The target was antibiotic biosynthesis monooxygenase from Pseudomonadota.

Target sequence: MKEVSAVAITLAKPGFEDKVGIALEALIAPTRQEKGMLQYEMHRDPKNPRSFVFIERWEDEEDFRVHCGSRHVEAYLKQTDGWIEHSVLYTLEKVA

Starting minibinder sequence: SDEEVERRLVRLIQRLAEMLARHGRSADDYSGEGYRIIAALLERLARGQPVTADFVREFIAGMSVEQKRDLYRRLFQLNQYYAIAGGEDAE

Modelled complex:
Amino acid sequence: MKEVSAVAITLAKPGFEDKVGIALEALIAPTRQEKGMLQYEMHRDPKNPRSFVFIERWEDEEDFRVHCGSRHVEAYLKQTDGWIEHSVLYTLEKVA
Amino acid sequence: SDEEVERRLVRLIQRLAEMLARHGRSADDYSGEGYRIIAALLERLARGQPVTADFVREFIAGMSVEQKRDLYRRLFQLNQYYAIAGGEDAE
């Protein structure tokens, strides 16, 4: 089975960066308990504190799919509705 | 353009509502002001009524172009995660 790499980039609306950061941090503990979680690391851009980046690796596509449909991800999406300016998720294949 | 914003939003709303219905989601799964349109469309689908482009346009007709852009950004995030979870292509 082939590992999945992912990069999730979230830009909070002005004034919502702390709330978004807290909501994103809440994903860490439950995600680390998921089957196939290899790497799940939250980053924040020091030059733009509204911008957060997750660097992720999953054992296979199925485990990543289960993560994306998980209760904690769904709760995050519902909680942060209206706080996010822009969000993108890259699903990647490691080349080198 | 204002027309392009509306076209993109209508298309996203249709695809998202139909995708969520295919995966067993219902209006009860989407509480909160921000998801009101999704819940309404799921109720329509549960009644056996189609979510046509014209129906969606009527639903959003009172929104400003900026409100439409904001709604698009909010639904786009949801669509990305749910499409992956359901094994479908995201837009």
């Amino acid at each position: 089975m082939k590992e999945v790499s992912a990069v999730a980039i979230t830009l909070a609306k002005p004034g919502f960066e702390d709330k978004v950061g807290i909501a994103l941090e809440a994903l860490i503990a439950p995600t680390r308990q998921e089957k196939g979680m290899l790497q799940y690391e939250m980053h924040r851009d020091p030059k733009n504190p509204r911008s957060f980046v997750f660097i992720e690796r999953w054992e296979d596509e199925e485990d990543f799919r289960v993560h994306c449909g998980s209760r904690h991800v769904e709760a995050y999406l519902k909680q942060t509705d209206g706080w996010i300016e822009h969000s993108v998720l890259y699903t990647l294949e490691k080349v080198a | 353009s204002d027309e392009e914003v509306e076209r993109r939003l209508v298309r996203l709303i249709q695809r998202l509502a139909e995708m969520l219905a295919r995966h067993g989601r219902s209006a009860d799964d989407y509480s909160g002001e921000g998801y009101r349109i999704i819940a309404a469309l799921l109720e329509r689908l549960a009644r056996g009524q189609p979510v046509t482009a014209d129906f969606v346009r009527e639903f959003i007709a009172g929104m400003s172009v900026e409100q439409k852009r904001d709604l698009y950004r909010r639904l786009f995030q949801l669509n990305q995660y749910y499409a992956i979870a359901g094994g479908e292509d995201a837009e």

Nothing here was measured; all structures and outcomes were computed predictions.

## Candidate 1: G34T and A90L

As a variant of the starting design, G34T with A90L was predicted to be about equally effective. In helix 2, G34 had only grazed target D81, and threonine added a hydrogen bond to it. However, binder Y35 lost its packing on target D81 and its hydrogen bond to the target L77 backbone, and binder Y82 stopped packing on target E74, perhaps cancelling the gain. Loop position 90 made no lasting contact either way. The starting design remained the incumbent.

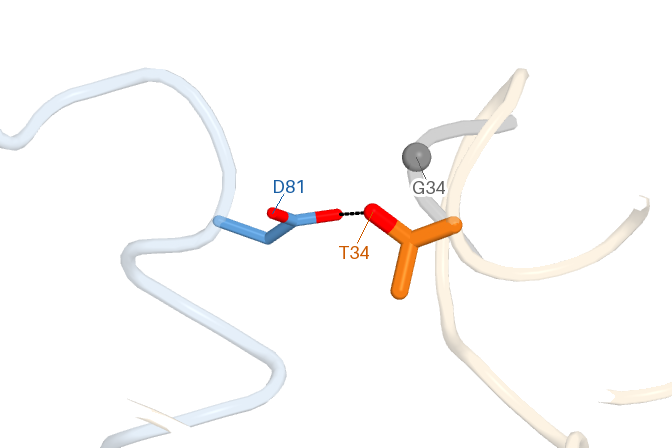
G34T beside target D81, with the old side chain gray, the new one orange and the target residue blue. In every panel, a dashed line is a polar contact in that particular model; the discussion ignores those that don't recur across predictions.

## Candidate 2: R74V and Y81T

The R74V, Y81T variant seemed, in the prediction, to bind far less strongly than the incumbent. In helix 4, R74 had formed a salt bridge with target D81 and rested against target G82, while Y81 had packed against target C68, V73, L77 and L89. The variant could not be placed reliably. Valine has no charge and threonine is too small to cover that hydrophobic patch, so either could have been responsible.

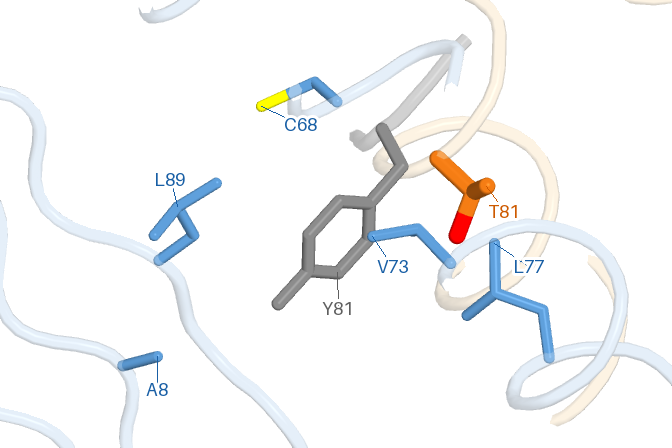
Y81T laid onto the incumbent's pose, with target A8, C68, V73, L77 and L89.

## Candidate 3: R25S and F76Q

Predicted affinity for the R25S, F76Q variant fell sharply, and no dependable binding arrangement emerged. Loop residue R25 had made a salt bridge with target E74, which serine cannot replace. F76, in helix 4, had scarcely reached target S87, but its ring may have supported the binder's own fold.

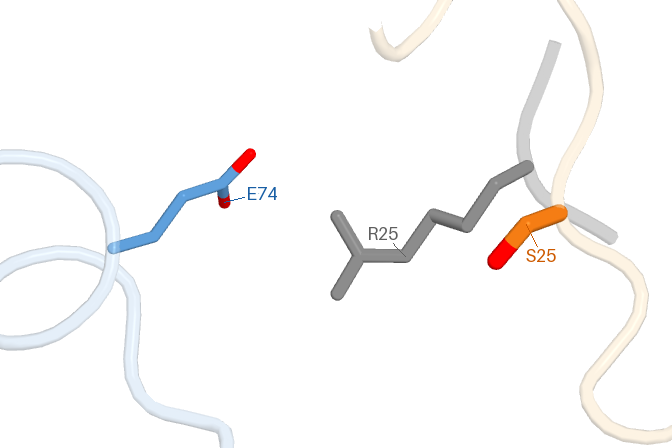
R25S beside target E74.

## Candidate 4: Q80I and Y82N

Q80I and Y82N, both in helix 4, left the design a far weaker predicted binder, with its position on the target uncertain. Q80 had hydrogen-bonded to the target strand backbone at S87 and L89 and packed on V88 between them. Y82 had both hydrogen-bonded to and leaned on target E74. Isoleucine's side chain cannot form hydrogen bonds and asparagine lacks tyrosine's reach, so both plausibly contributed.

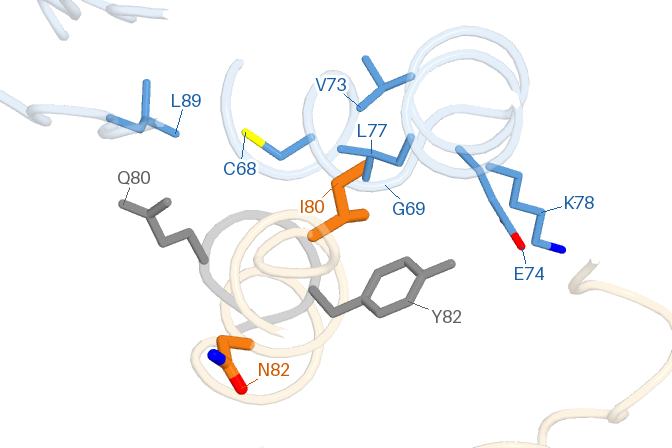
Q80I and Y82N laid onto the incumbent's pose, with target residues including E74 and L89.

## Candidate 5: Y35R and Y81L

For Y35R with Y81L, the predicted outcome was a large loss of affinity, without a trustworthy complex. In helix 2, Y35 had hydrogen-bonded to the target L77 backbone and packed against target K78 and D81. Leucine kept binder position 81 hydrophobic, hinting that the target patch needed a broad ring, although the loss of Y35 could equally explain the result.

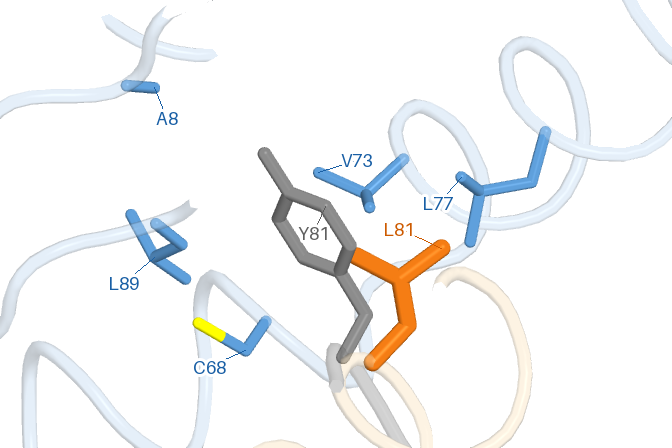
Y81L laid onto the incumbent's pose, with target A8, C68, V73, L77 and L89.

## Candidate 6: R25A and R74Y

With R25A and R74Y in place, modelled binding was weaker than for the incumbent, and the new contacts could not be assigned. The two arginines had paired with target E74 and D81, respectively. Together with candidates 2 and 3, this suggested that those acidic residues favored positive partners, though neither arginine was changed alone.

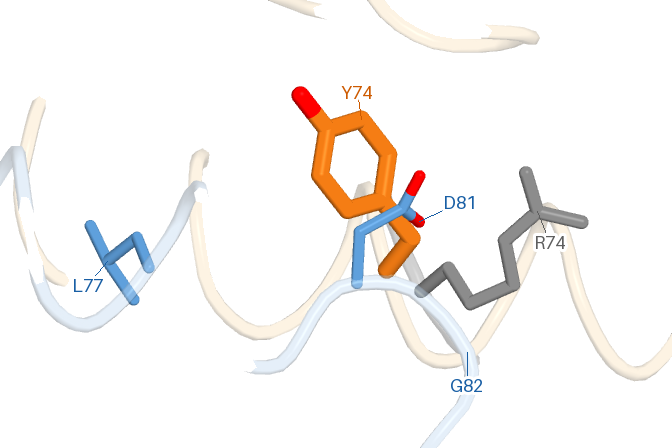
R74Y near target L77, D81 and G82.

## Candidate 7: D29G and D89P

As a variant of the incumbent, the loop pair D29G and D89P was predicted to be a stronger binder. D29 had made a backbone hydrogen bond to target K78. Glycine only brushed that residue, but binder D28 took over the bond, and binder G32 and Y35 gained backbone hydrogen bonds to target D81. Glycine's flexibility may have let the loop resettle, though proline, which had no lasting target contact, could have helped by stiffening the tail.

The gain came despite binder D70 losing its salt bridge to target K13, and binder Q80 and Y82 losing hydrogen bonds to target S87 and E74. Both mutations were carried forward.

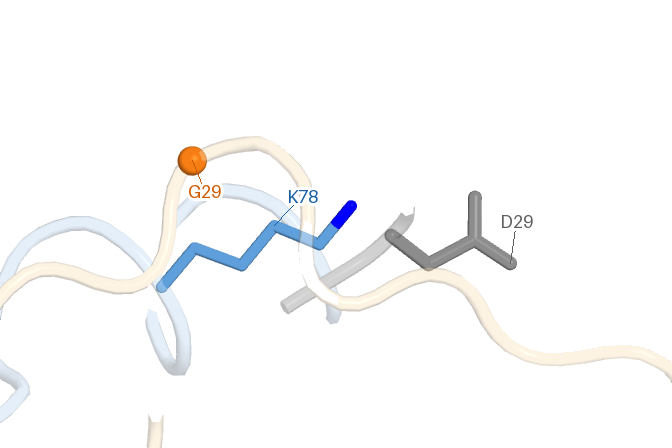
D29G beside target K78, with the old binder laid onto the new pose.

## Candidate 8: Y30Q and Q77F

The Y30Q, Q77F variant appeared by computation to bind far less strongly than the incumbent, and found no convincing placement. Loop residue Y30 had packed against target K78 and D81. In helix 4, Q77 had packed against target L77 and S87 and hydrogen-bonded to the serine. Phenylalanine cannot make that bond and may have been too bulky, while Y30Q removed a flat packing surface.

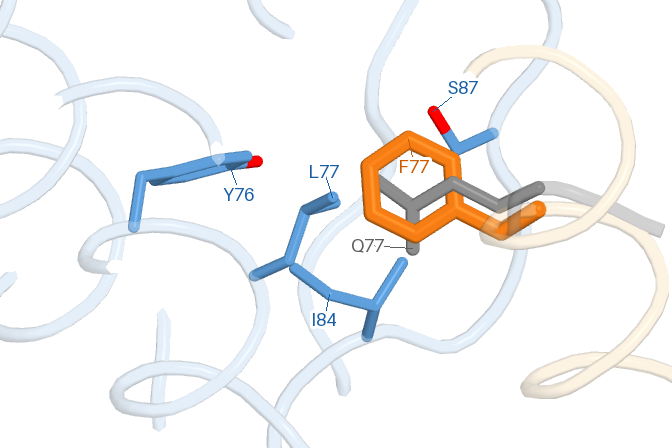
Q77F among target Y76, L77, I84 and S87.

## Candidate 9: G34M and A90V

Predicted affinity for the G34M, A90V variant rose, and it became the incumbent. G34 had by now acquired a backbone hydrogen bond to target D81; methionine packed against that residue instead. Binder D70 regained its salt bridge with target K13, while binder G32, Y35 and R74 each lost a hydrogen bond. Position 90 still had no persistent contact, making methionine's flexible packing the likelier, though unproven, source of the gain.

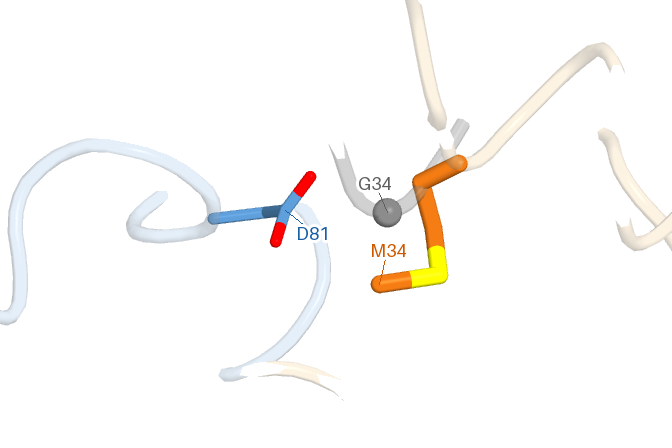
G34M beside target D81.

## Candidate 10: Q80F and Y82F

Q80F and Y82F left the design a weaker predicted binder. Binder position 80 traded its hydrogen bond to the target L89 backbone for packing on that residue, and binder Q77 and I84 lost packing on target S87 and L89, respectively. Binder position 82 only skimmed target E74 before and after. As in candidate 4, the target strand seemed to prefer a hydrogen-bonding partner.

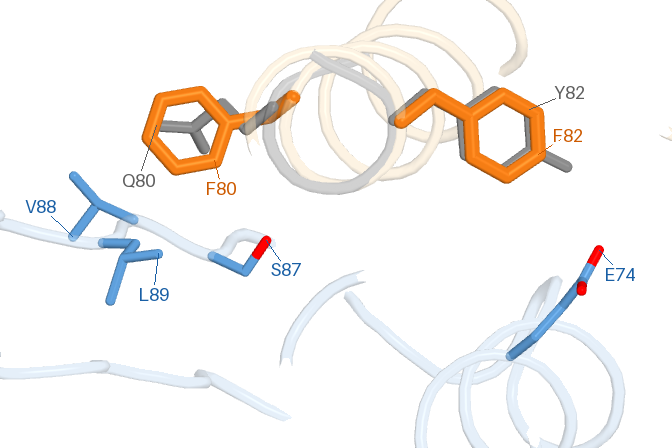
Q80F and Y82F with target E74, S87, V88 and L89.

## Candidate 11: D28Y and Q77I

For D28Y with Q77I, the predicted outcome was a large loss of affinity, with no reliable docking. D28 had bonded to target K78 through its backbone, which tyrosine could in principle also do. Suspicion therefore fell more on Q77I, which removed the amide that bonded to target S87, although a disturbed loop remained possible.

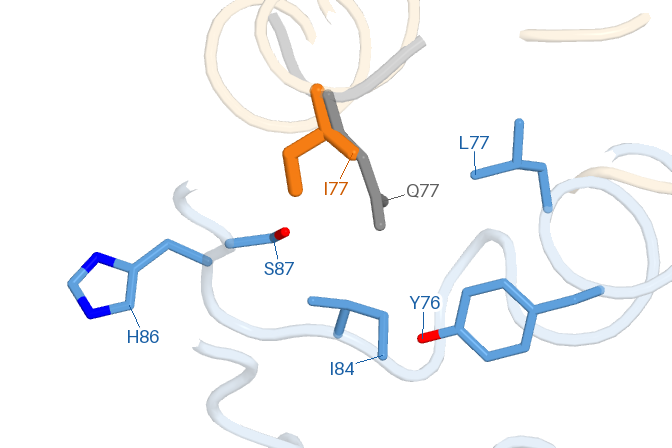
Q77I laid onto the incumbent's pose, with target Y76, L77, I84, H86 and S87.

## Candidate 12: M34R and Q77S

With M34R and Q77S in place, computed binding was weaker than for the incumbent. Arginine kept methionine's packing on target D81, adding a salt bridge to it and a hydrogen bond to the target L77 backbone. Serine still touched target S87, but lost glutamine's hydrogen bond there and its packing on target L77. Polarity without length was perhaps insufficient at binder position 77.

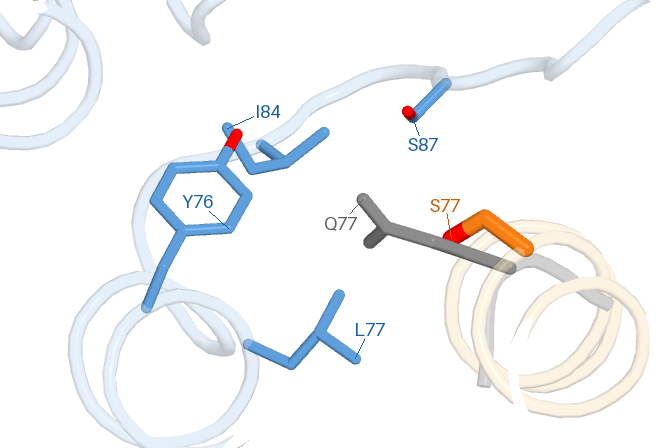
Q77S among target Y76, L77, I84 and S87.

## Candidate 13: I13A and G86L

As a variant of the incumbent, I13A with G86L was predicted to bind more strongly, and both were kept. Position 13, in helix 1, had no sustained target contact before or after. G86, in helix 4, had grazed target R65, whereas leucine made no regular contact. Elsewhere, binder L78, Y82 and A85 gained packing on target L77, E74 and C68, respectively. Leucine favors helices more than glycine does and may have steadied helix 4, but the mutated residues' own contacts did not explain the gain.

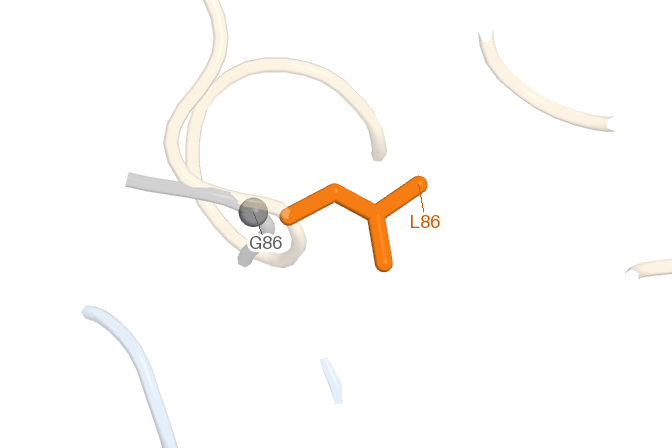
G86L, with no target residue near enough to draw.

## Candidate 14: Y30F and A85I

The Y30F, A85I variant seemed, as modelled, to bind less strongly than the incumbent. Phenylalanine kept the packing on target K78 and also reached target D81. In helix 4, A85 had packed on target C68 and made a backbone hydrogen bond to target R65; isoleucine packed on target C68 and G69 but lost that bond. Binder R25 and Q80 gained contacts, while L78 and Y82 lost theirs, suggesting that the branched side chain had nudged the helix aside.

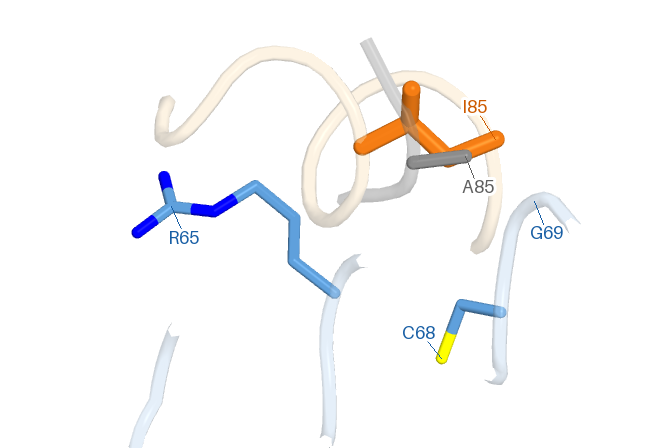
A85I near target R65, C68 and G69.

## Candidate 15: M34R and R74K

Predicted affinity for the M34R, R74K variant went down. The salt bridge with target D81 moved from binder position 74 to 34, while the lysine packed on that aspartate and hydrogen-bonded to the target L77 backbone. Binder R25 lost its salt bridge with target E74, and binder D28 its bond to target K78. Relocating the bridge may have loosened that loop.

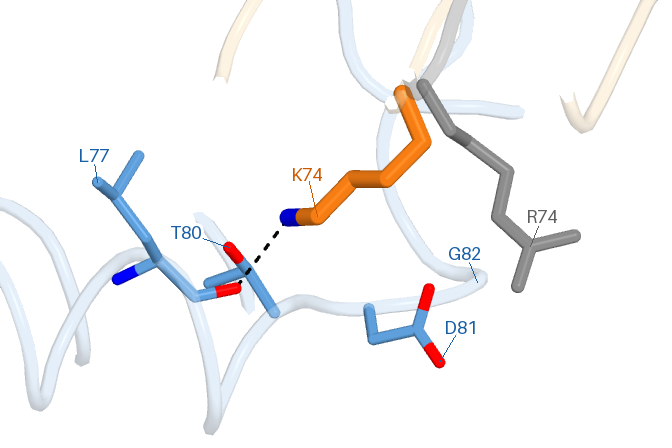
R74K near target L77, T80, D81 and G82.

## Candidate 16: Y30F and M34R

Y30F and M34R left the design a weaker predicted binder. Arginine again formed a salt bridge with target D81, but phenylalanine lost tyrosine's packing on target K78, and the same binder R25 and D28 contacts disappeared. Every candidate containing either mutation had fared worse, although neither was tried alone.

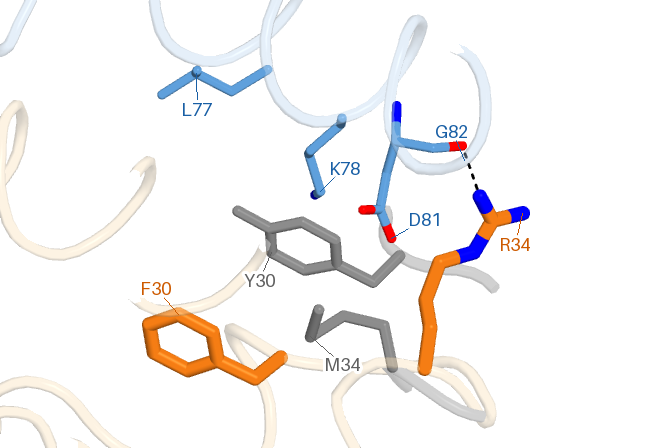
M34R and Y30F with target L77, K78, D81 and G82.

## The final design

Candidate 13 was the best overall, carrying I13A, D29G, G34M, G86L, D89P and A90V. It was predicted to bind far better than the starting design, with a confidently modelled interface.

Final sequence: SDEEVERRLVRLAQRLAEMLARHGRSADGYSGEMYRIIAALLERLARGQPVTADFVREFIAGMSVEQKRDLYRRLFQLNQYYAIALGEPVE

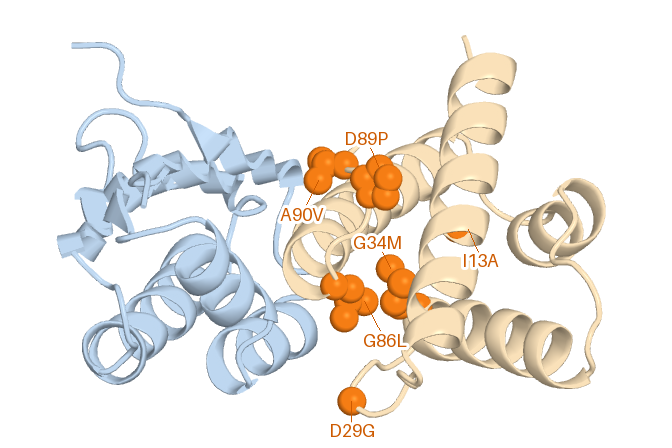
The final complex, with the target pale blue, the binder pale orange and side chains that differ from the start as orange spheres.

The predictions favored an interface carried by binder helix 4, although paired mutations made each positional preference an inference. A large aromatic at binder position 81 covered target C68, V73, L77 and L89, flanked by the binder's hydrophobic L78 and I84 and small A85. Glutamines at 77 and 80 supplied hydrogen bonds to the target strand. Around this core, binder R25, R74 and D70 matched the charges of target E74, D81 and K13, while binder Y30, M34 and Y82 packed on target K78, D81 and E74.

The predictions disfavored shrinking binder Y81, replacing either glutamine, removing those arginines, enlarging A85 or placing arginine at 34. They favored leaving the core intact and adjusting its surroundings, with a flexible glycine at 29, an uncharged methionine at 34 and a helix-forming residue at 86.